Substitutions in a minibinder against a short-chain dehydrogenase/reductase

The target was a short-chain dehydrogenase/reductase (SDR) from Pseudomonadota: MIFENLNLTGKVALVTGAASGLGRATALKLSAEGAKLWLVDVDAVGLAETAALCGAEARSEVADLSDPAACHAAVANAVAAFGRLDALCNVAGLIYLANTPEMPRERYERTIDVNLNAPFFLSQAAIPHLLETKGAIVNVASCASYIGEAYAAAYCASKWGLVGMTKALAMEFQKQPIRINAVAPGGMMTGIAANYVPPEGCDFELLKRFSGMRGLVEVEDVADMIVLLASDAGRGFHGACLSIDAGITAG

The starting design was a 66-residue minibinder: GLSPEQQKLKKQVERFIKRHKKELKEKKGKWSENDMRFFEILLKQNERALKALNAGEEVEPASFGI

This is the structural model for those sequences.
């Protein structure tokens, strides 16, 4: 039964972006399935809150994953703490909206570093350990991986790239015991949260495209799919990018 | 206080909120319920950002841009 295979007792998961939102929801659901957790975020306060909610088998590391060395260290620290790694959940992400001619270089670079480069460097370090455990990588892409979002060129580039990376890694490891998949959520209450600030003079009709005919998706439903893909319940998925966007990308 | 970049962001957010409230009022009954909900959420997020900027806190892209 699929529900019996969600059990993660004795398994170790590394979750990025764990201080809040989808990363917190993912961490809580993995903990509820018995996983031991290495939680990573730049937000020390939110991270401590998530660790406390998960309980004694959750540990945390405050780190800025825009630094490749910090990505490698996070994996090494998780393995040092628990002796294994069974899942890497690349949930951390950010969005900076701009009129493209005015996009600050540093904001562009940080978007690529967090949304695309960090998943690559975390995966690079994690893969040897995940091969030993027959483990999984779950990347959080976006509906903006498949369609353009006005004012979000860097974000779209990073999320389209993450889908490509997911498929490339899945093909590279096609004959080895590791699963590498993505989810592509639509807008969530927390997915358009804190820093979704449209640029000066933006066109509301262009922004409206992402409201959708069925509304926003629930963070909990996206987290459930991440847990499924990270567990043995996801054993039939490899190289998949699962849209959970209330149909925004279907047409 | 706020850096020059954050002072610029504050003015941008203030103008956006003003324009946004006007749009919601004008589009009531013209946009779908989902469109209205989407933009109401966006307005609340920008009001939170403005509150933080008014308190002298910097506003940065957050990890929920997922």
């Amino acid at each position: 039964m699929i529900f019996e295979n969600l059990n993660l007792t004795g398994k170790v998961a590394l979750v990025t972006g764990a201080a809040s939102g989808l990363g917190r929801a993912t961490a809580l659901k993995l903990s509820a399935e018995g996983a031991k957790l290495w939680l990573v975020d730049v937000d020390a306060v939110g991270l401590a809150e998530t660790a406390a909610l998960c309980g004694a088998e959750a540990r945390s590391e405050v780190a800025d994953l825009s630094d490749p060395a910090a990505c490698h260290a996070a994996v090494a620290n998780a393995v040092a703490a628990f002796g294994r790694l069974d899942a890497l959940c690349n949930v951390a992400g950010l969005i900076y909206l701009a009129n493209t001619p005015e996009m600050p270089r540093e904001r562009y670079e940080r978007t690529i570093d967090v949304n695309l480069n960090a998943p690559f460097f975390l995966s690079q370090a994690a893969i040897p350990h995940l091969l030993e455990t027959k483990g999984a990588i779950v990347n959080v892409a976006s509906c903006a991986s498949y369609i353009g979002e006005a004012y979000a060129a860097a974000y779209c580039a990073s999320k389209w790239g993450l889908v490509g990376m997911t498929k490339a890694l899945a093909m590279e490891f096609q004959k080895q015991p590791i699963r590498i998949n993505a989810v592509a959520p639509g807008g969530m209450m927390t997915g358009i949260a804190a820093n979704y600030v449209p640029p000066e003079g933006c066109d509301f009709e262009l922004l409206k495209r992402f409201s959708g005919m069925r509304g926003l998706v629930e963070v909990e439903d996206v987290a459930d799919m991440i847990v499924l893909l990270a567990s043995d319940a996801g054993r039939g998925f490899h190289g998949a990018c699962l849209s959970i966007d209330a149909g925004i990308t279907a047409g | 206080g706020l850096s020059p970049e954050q002072q610029k962001l504050k003015k941008q957010v203030e103008r956006f909120i003003k324009r946004h409230k006007k749009e919601l009022k004008e589009k009531k009954g013209k946009w779908s319920e989902n469109d209205m909900r989407f933009f109401e959420i966006l307005l609340k997020q920008n009001e939170r950002a403005l509150k933080a900027l008014n308190a002298g806190e910097e506003v940065e892209p957050a990890s929920f841009g997922i």

All structures and binding effects described here were computed, and none was measured.

The site centred on target residues 189 to 216, where a long loop led into a helix bearing Phe204, Leu207, Lys208 and Ser211. The binder laid two helices against this stretch, while its C-terminal loop reached toward the target's Leu94 and Tyr96. Each mutant was made from the baseline, the best design so far, and compared with it. Below, substituted residues are the binder's, and the partners they touched are the target's.

The first mutant had alanine in place of Ile66, the terminal residue, which had rested on the target's Met188. This variant was predicted to bind about as well, and the baseline stayed. Ala66 lay against Val91, and the binder's Phe64 picked up Tyr196, so the tail may have compensated by resettling.

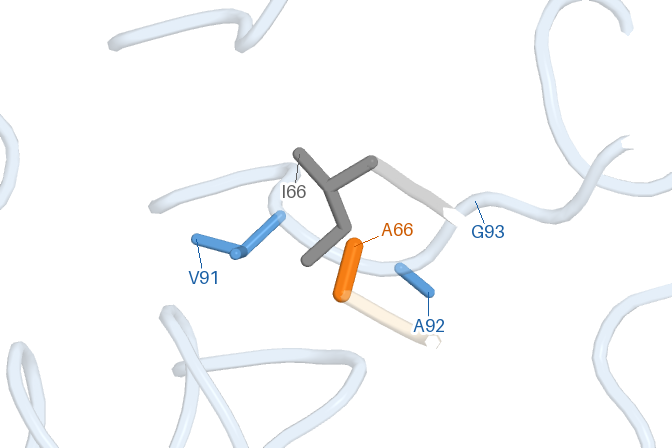
Alanine (orange) in place of Ile66 (gray, old binder laid onto the new pose), with target Val91, Ala92 and Gly93 in blue. Each close-up shows one of several predicted models, with close polar atoms joined by dashes; some don't hold up in repeat predictions, and the text doesn't count them.

In helix 2, glutamine in place of Asp35 came with glycine in place of Ala49. Asp35 had formed a salt bridge with Lys208 and a hydrogen bond with Ser211, whereas Ala49 only grazed Ala194. With both substitutions, the binder was expected to hold the target less firmly, and they were dropped. No reliable pose emerged, so contacts could not explain the loss, although glycine generally destabilizes helices.

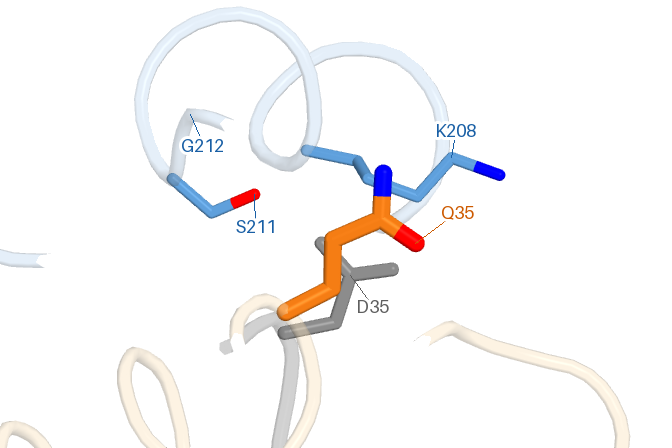
Glutamine in place of Asp35, with target Lys208, Ser211 and Gly212.

Lysine in place of Trp31 was combined with valine in place of Gln45. Trp31, in the loop between the helices, had lain against Phe204 and Lys208 and hydrogen-bonded to Glu205; Gln45, in helix 2, had touched Ala193. A large predicted impairment followed, and neither was kept. The complex could not be modelled with confidence. Losing the broad indole ring was a plausible cause, but valine, a poor helix former, could also have contributed.

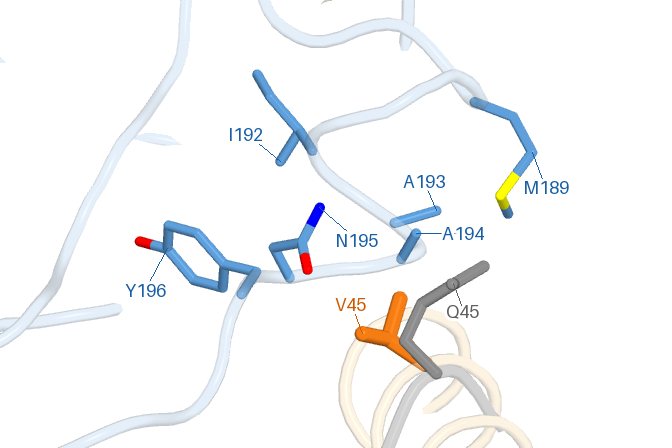
Valine in place of Gln45, with target Met189 and Ile192 through Tyr196.

Threonine in place of Asp35 removed the charge facing the target's Lys208. The variant bound about as well in the model and was not adopted. Thr35 still touched Lys208 and hydrogen-bonded to Ser211, and the binder's Val59 gained contact with Asn195. The salt bridge seemed dispensable when a small polar residue preserved the other interactions.

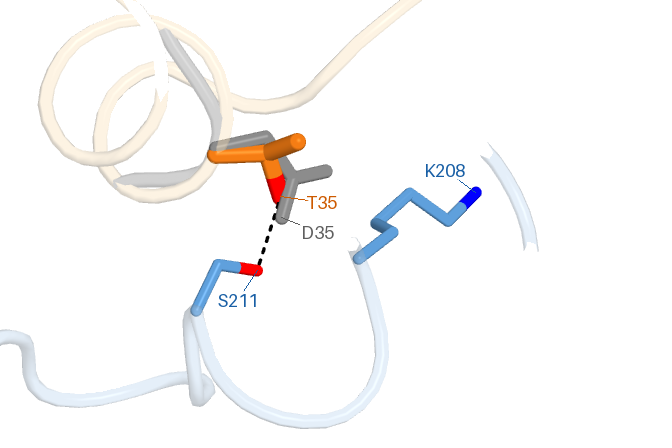
Threonine in place of Asp35, with target Lys208 and Ser211.

Isoleucine in place of Ala49 enlarged a helix 2 side chain that had scarcely reached Ala194. With it, the binder was predicted to hold the target more firmly, and this became the baseline. Ile49 packed against Asn195. Elsewhere in the binder, Gln45 reached Ala194 and Glu60 gained packing and a hydrogen bond with Tyr96, although Val13 eased off Val197. The extra bulk probably filled a gap beside the target's loop and helped seat the tail.

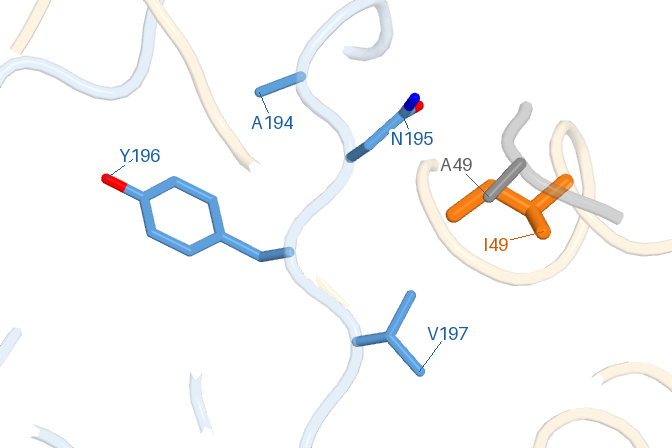
Isoleucine in place of Ala49, with target Ala194 through Val197.

The next mutant carried glutamate in place of Lys44, a helix 2 residue with no lasting target contact, and leucine in place of Val59, which had brushed Asn195 from the tail. Computed binding was impaired, so the baseline stood. Leu59 reached Ala194 and helix 1 gained contact with Val197, but the binder lost Ile49's packing on Asn195, Gln45's on Ala194 and Glu60's hydrogen bond to Tyr96. Leucine may have crowded that arrangement, though the charge reversal was not tested separately.

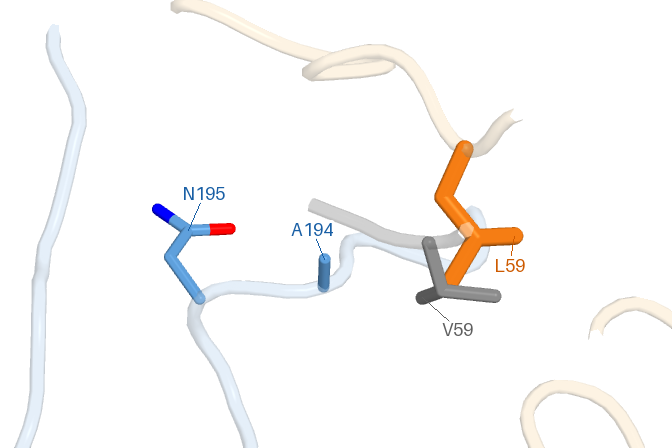
Leucine in place of Val59, with target Ala194 and Asn195.

Aspartate in place of Glu60 shortened the tail residue that had engaged Tyr96 through its side chain and Asn195 through its backbone. This variant was predicted to bind about as well and was set aside. Asp60 kept the backbone bond and traded Tyr96 for a salt bridge with Arg107, while the binder's Pro61 met Tyr96. The exchange was apparently even.

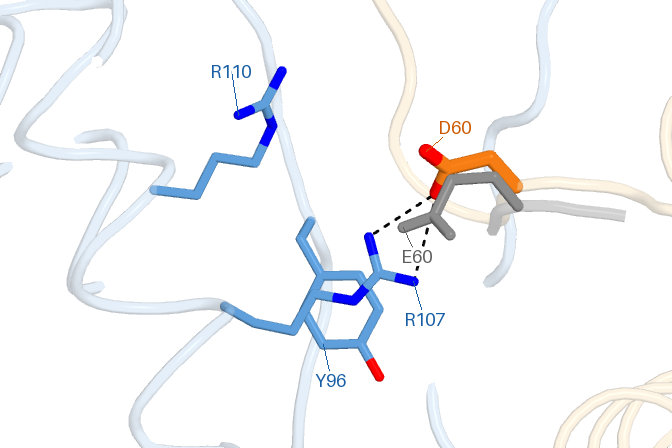
Aspartate in place of Glu60, with target Tyr96, Arg107 and Arg110.

Lysine in place of Trp31 was then paired with glutamate in place of Phe64. The tryptophan had covered Phe204 and Lys208, and the tail's phenylalanine had rested on Leu94. With these, the modelled binder held the target far less firmly, and both were discarded. The pose shifted: Lys31 formed a salt bridge with Glu205, Glu64 made only glancing contacts, and the binder's Asp35 lost its bond to Ser211. Charge seemed a poor replacement for aromatic packing, though each substitution's share was unresolved.

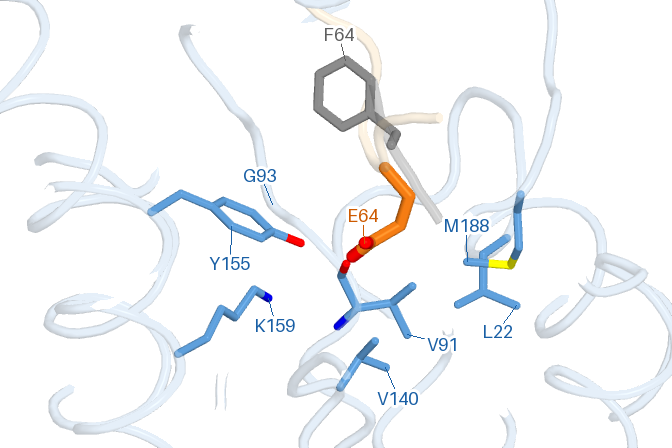
Glutamate in place of Phe64, the old binder laid onto the new pose, with target residues including Val91, Tyr155 and Lys159.

Serine in place of Ile49 put a small polar group where isoleucine had met Asn195. The result was a large impairment in predicted binding, and isoleucine stayed. Ser49 only skimmed Ala194, and in the binder's tail Glu60 lost Tyr96 and Pro61 lost Val197. This supported the idea that nonpolar bulk at position 49 also braced the tail.

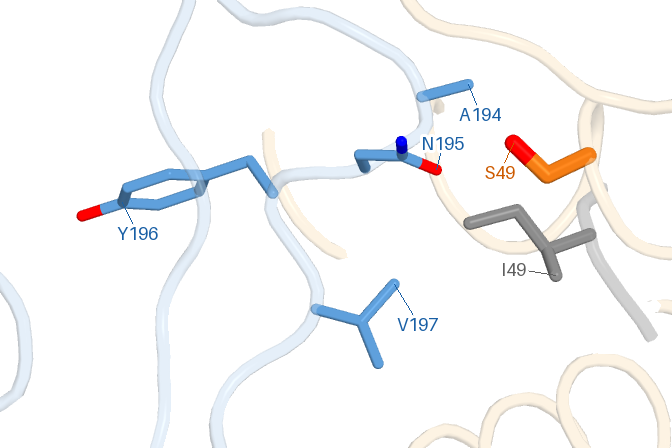
Serine in place of Ile49, with target Ala194 through Val197.

Leucine in place of His20, which had touched Phe204 from helix 1, came with aspartate in place of Glu60, the partner of Tyr96 and Asn195. The variant was predicted to bind better, and both substitutions entered the baseline. Leu20 lay against Phe204 and Asp60 kept the glutamate's partners, while the binder's Pro61 gained Arg107 and its Gln45 lost Ala194. Since aspartate alone had been neutral, the gain probably came from leucine or from the combination. A nonpolar side chain would plausibly suit the phenyl ring better than histidine, which is costlier to strip of water.

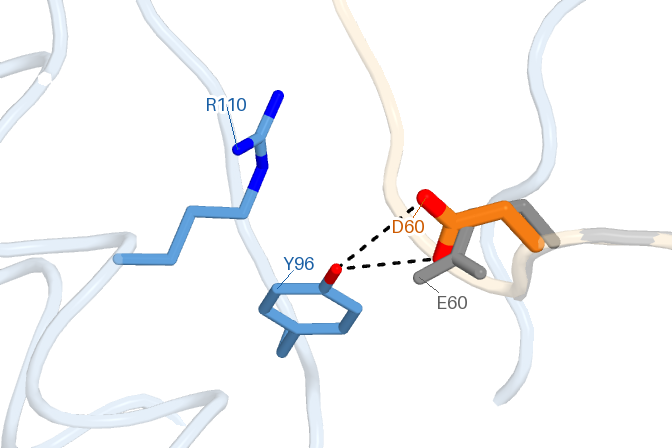
Aspartate in place of Glu60, with target Tyr96 and Arg110.

Arginine in place of Gln12 altered a helix 1 residue that had hydrogen-bonded to the backbone of Pro198. With arginine, the binder was expected to hold the target about as firmly, and the baseline was unchanged. Arg12 lay along Pro199 and Glu200, perhaps offsetting the lost bond and the binder's Pro61 leaving Arg107.

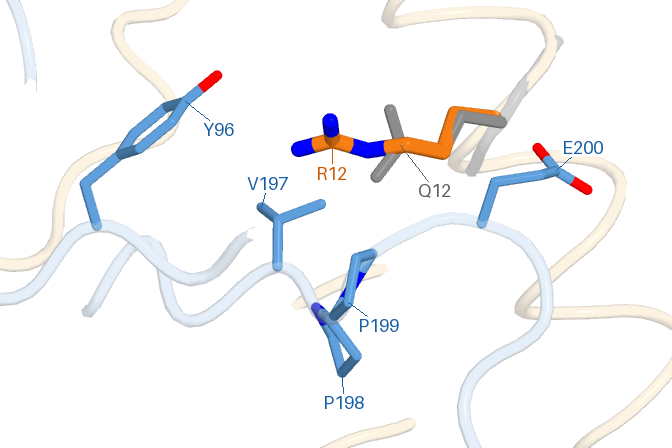
Arginine in place of Gln12, with target Tyr96 and Val197 through Glu200.

In the tail, glycine in place of Ala62 and serine in place of Phe64 trimmed side chains that had touched Tyr96 and Leu94, respectively. There was essentially no net effect on computed binding, and neither was carried forward. Both new residues made only light contact, but the binder's Ser63 gained a main-chain hydrogen bond with Asn195. Backbone bonding may have made up for the missing ring.

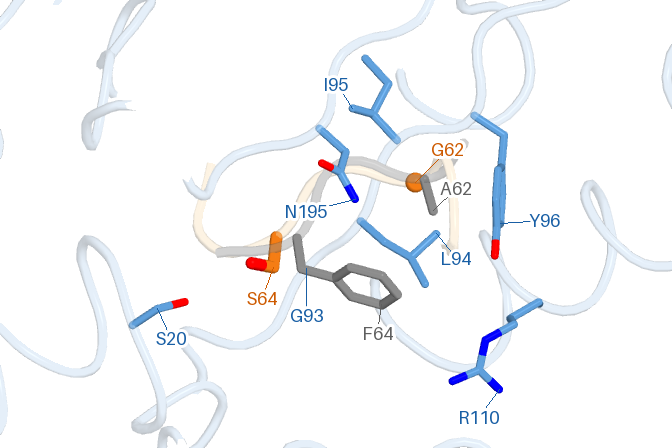
Glycine in place of Ala62 and serine in place of Phe64, with target residues including Gly93 through Tyr96 and Asn195.

Tyrosine in place of Trp31 offered a smaller ring where the indole had engaged Phe204, Glu205 and Lys208. The variant was predicted to bind about as well, and tryptophan remained. Tyr31 kept only Lys208; the binder's Phe38 also reached Lys208, while its Phe39 lost Leu207. Set beside the mutants carrying lysine here, this suggested that an aromatic ring mattered more than a polar link to Glu205.

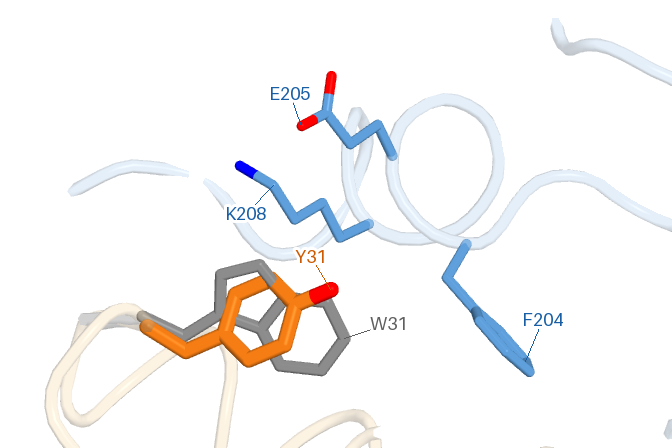
Tyrosine in place of Trp31, with target Phe204, Glu205 and Lys208.

Isoleucine in place of Val13 accompanied glutamine in place of Phe39. Val13 had just reached Val197 from helix 1, while Phe39, in helix 2, had nestled among Phe204, Leu207 and Lys208. With this pair, the modelled binder held the target less firmly, and the baseline stood. Ile13 packed against Val197, but Gln39 made only a hydrogen bond to the backbone of Phe204. Uncovering that hydrophobic patch was the likelier cause, although the two were not separated.

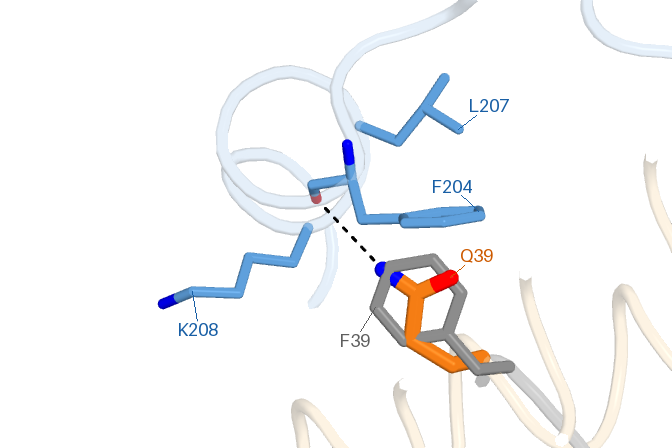
Glutamine in place of Phe39, with target Phe204, Leu207 and Lys208.

Proline in place of Arg15 changed the helix 1 residue that had formed a salt bridge with Glu200. Predicted binding was impaired, and arginine was retained. Pro15 had no persistent target contact. Both the lost ion pair and strain in the helix probably counted, since proline lacks the amide hydrogen that helical bonding needs.

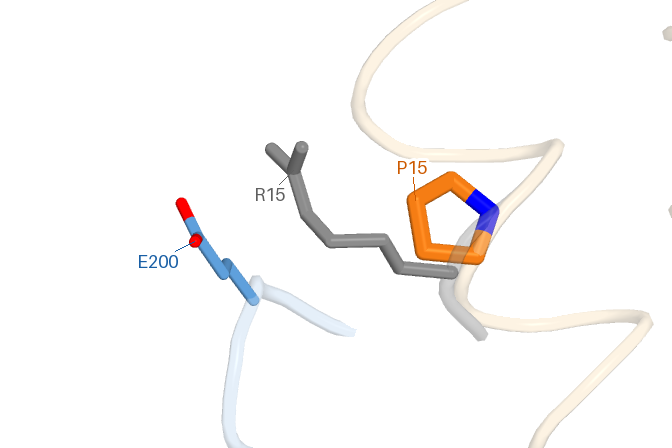
Proline in place of Arg15, with target Glu200.

Lysine in place of Ala62 came with valine in place of Ser63. These tail residues had, respectively, touched Tyr96 and paired backbone to backbone with Ile95. The variant was computed to bind worse and was dropped. Lys62 found no stable partner and Val63 merely brushed Asn195. In helix 2, Arg48 lost contacts with Ile192 and Ala193, and Asn34 lost Gly215. The bulkier pair may have unseated the tail and disturbed the helix with it.

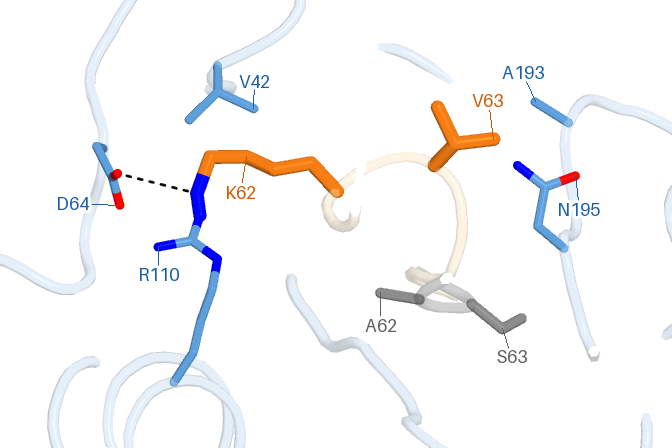
Valine in place of Ser63 and lysine in place of Ala62, the old binder laid onto the new pose, with target residues including Arg110, Ala193 and Asn195.

Arginine in place of Gln12, the partner of the Pro198 backbone, was combined with glutamate in place of Asp35, the partner of Lys208 and Ser211. With both, the binder was predicted to hold the target about as firmly, and the baseline stayed. Arg12 hydrogen-bonded to the backbones of Val197 and Pro198, while Glu35 kept the salt bridge but lost Ser211. The changes may have cancelled, or each may have been minor.

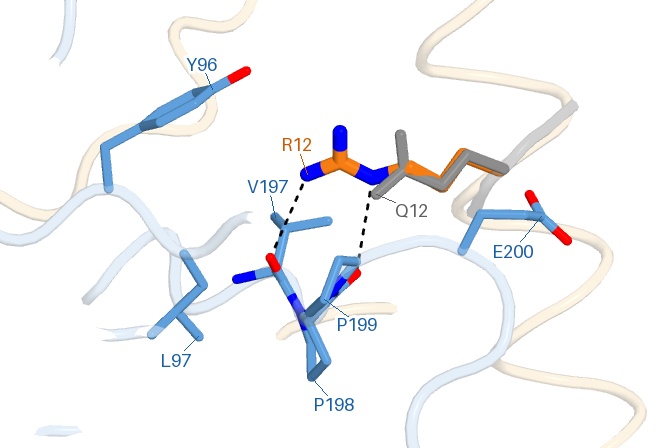
Arginine in place of Gln12, with target Tyr96, Leu97 and Val197 through Glu200.

The best design overall had leucine in place of His20, isoleucine in place of Ala49 and aspartate in place of Glu60: GLSPEQQKLKKQVERFIKRLKKELKEKKGKWSENDMRFFEILLKQNERILKALNAGEEVDPASFGI

It was predicted to bind far better than the starting design, and its interface was modelled with confidence.

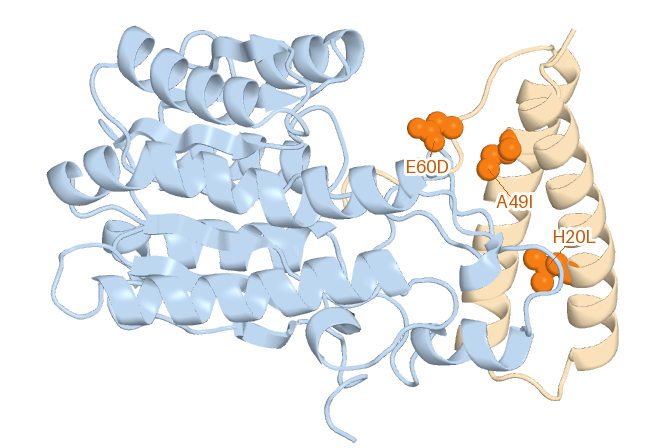
The final complex, with the target pale blue, the binder pale orange and side chains that differ from the start as orange spheres.

Taken together, the predictions favored a nonpolar cover over the target's Phe204, Leu207 and the stem of Lys208, supplied by the binder's Phe16, Leu20, Phe38, Phe39 and either tryptophan or tyrosine at 31. The clearest single preference was for a bulky hydrophobic residue at binder position 49, against the target's Asn195. Around this packing, they favored the binder's Arg15 opposite the target's Glu200, a residue at 35 able to bond with the target's Lys208 or Ser211, and an acidic residue at 60 near the target's Tyr96. Small residues at binder positions 62 and 63 appeared to let the tail lie close, while positions 12, 64 and 66 tolerated some change. The predictions argued against serine at 49 and proline at 15 and, less certainly because these came in pairs, against lysine at 31, glutamine at 39, and added bulk at 59, 62 or 63.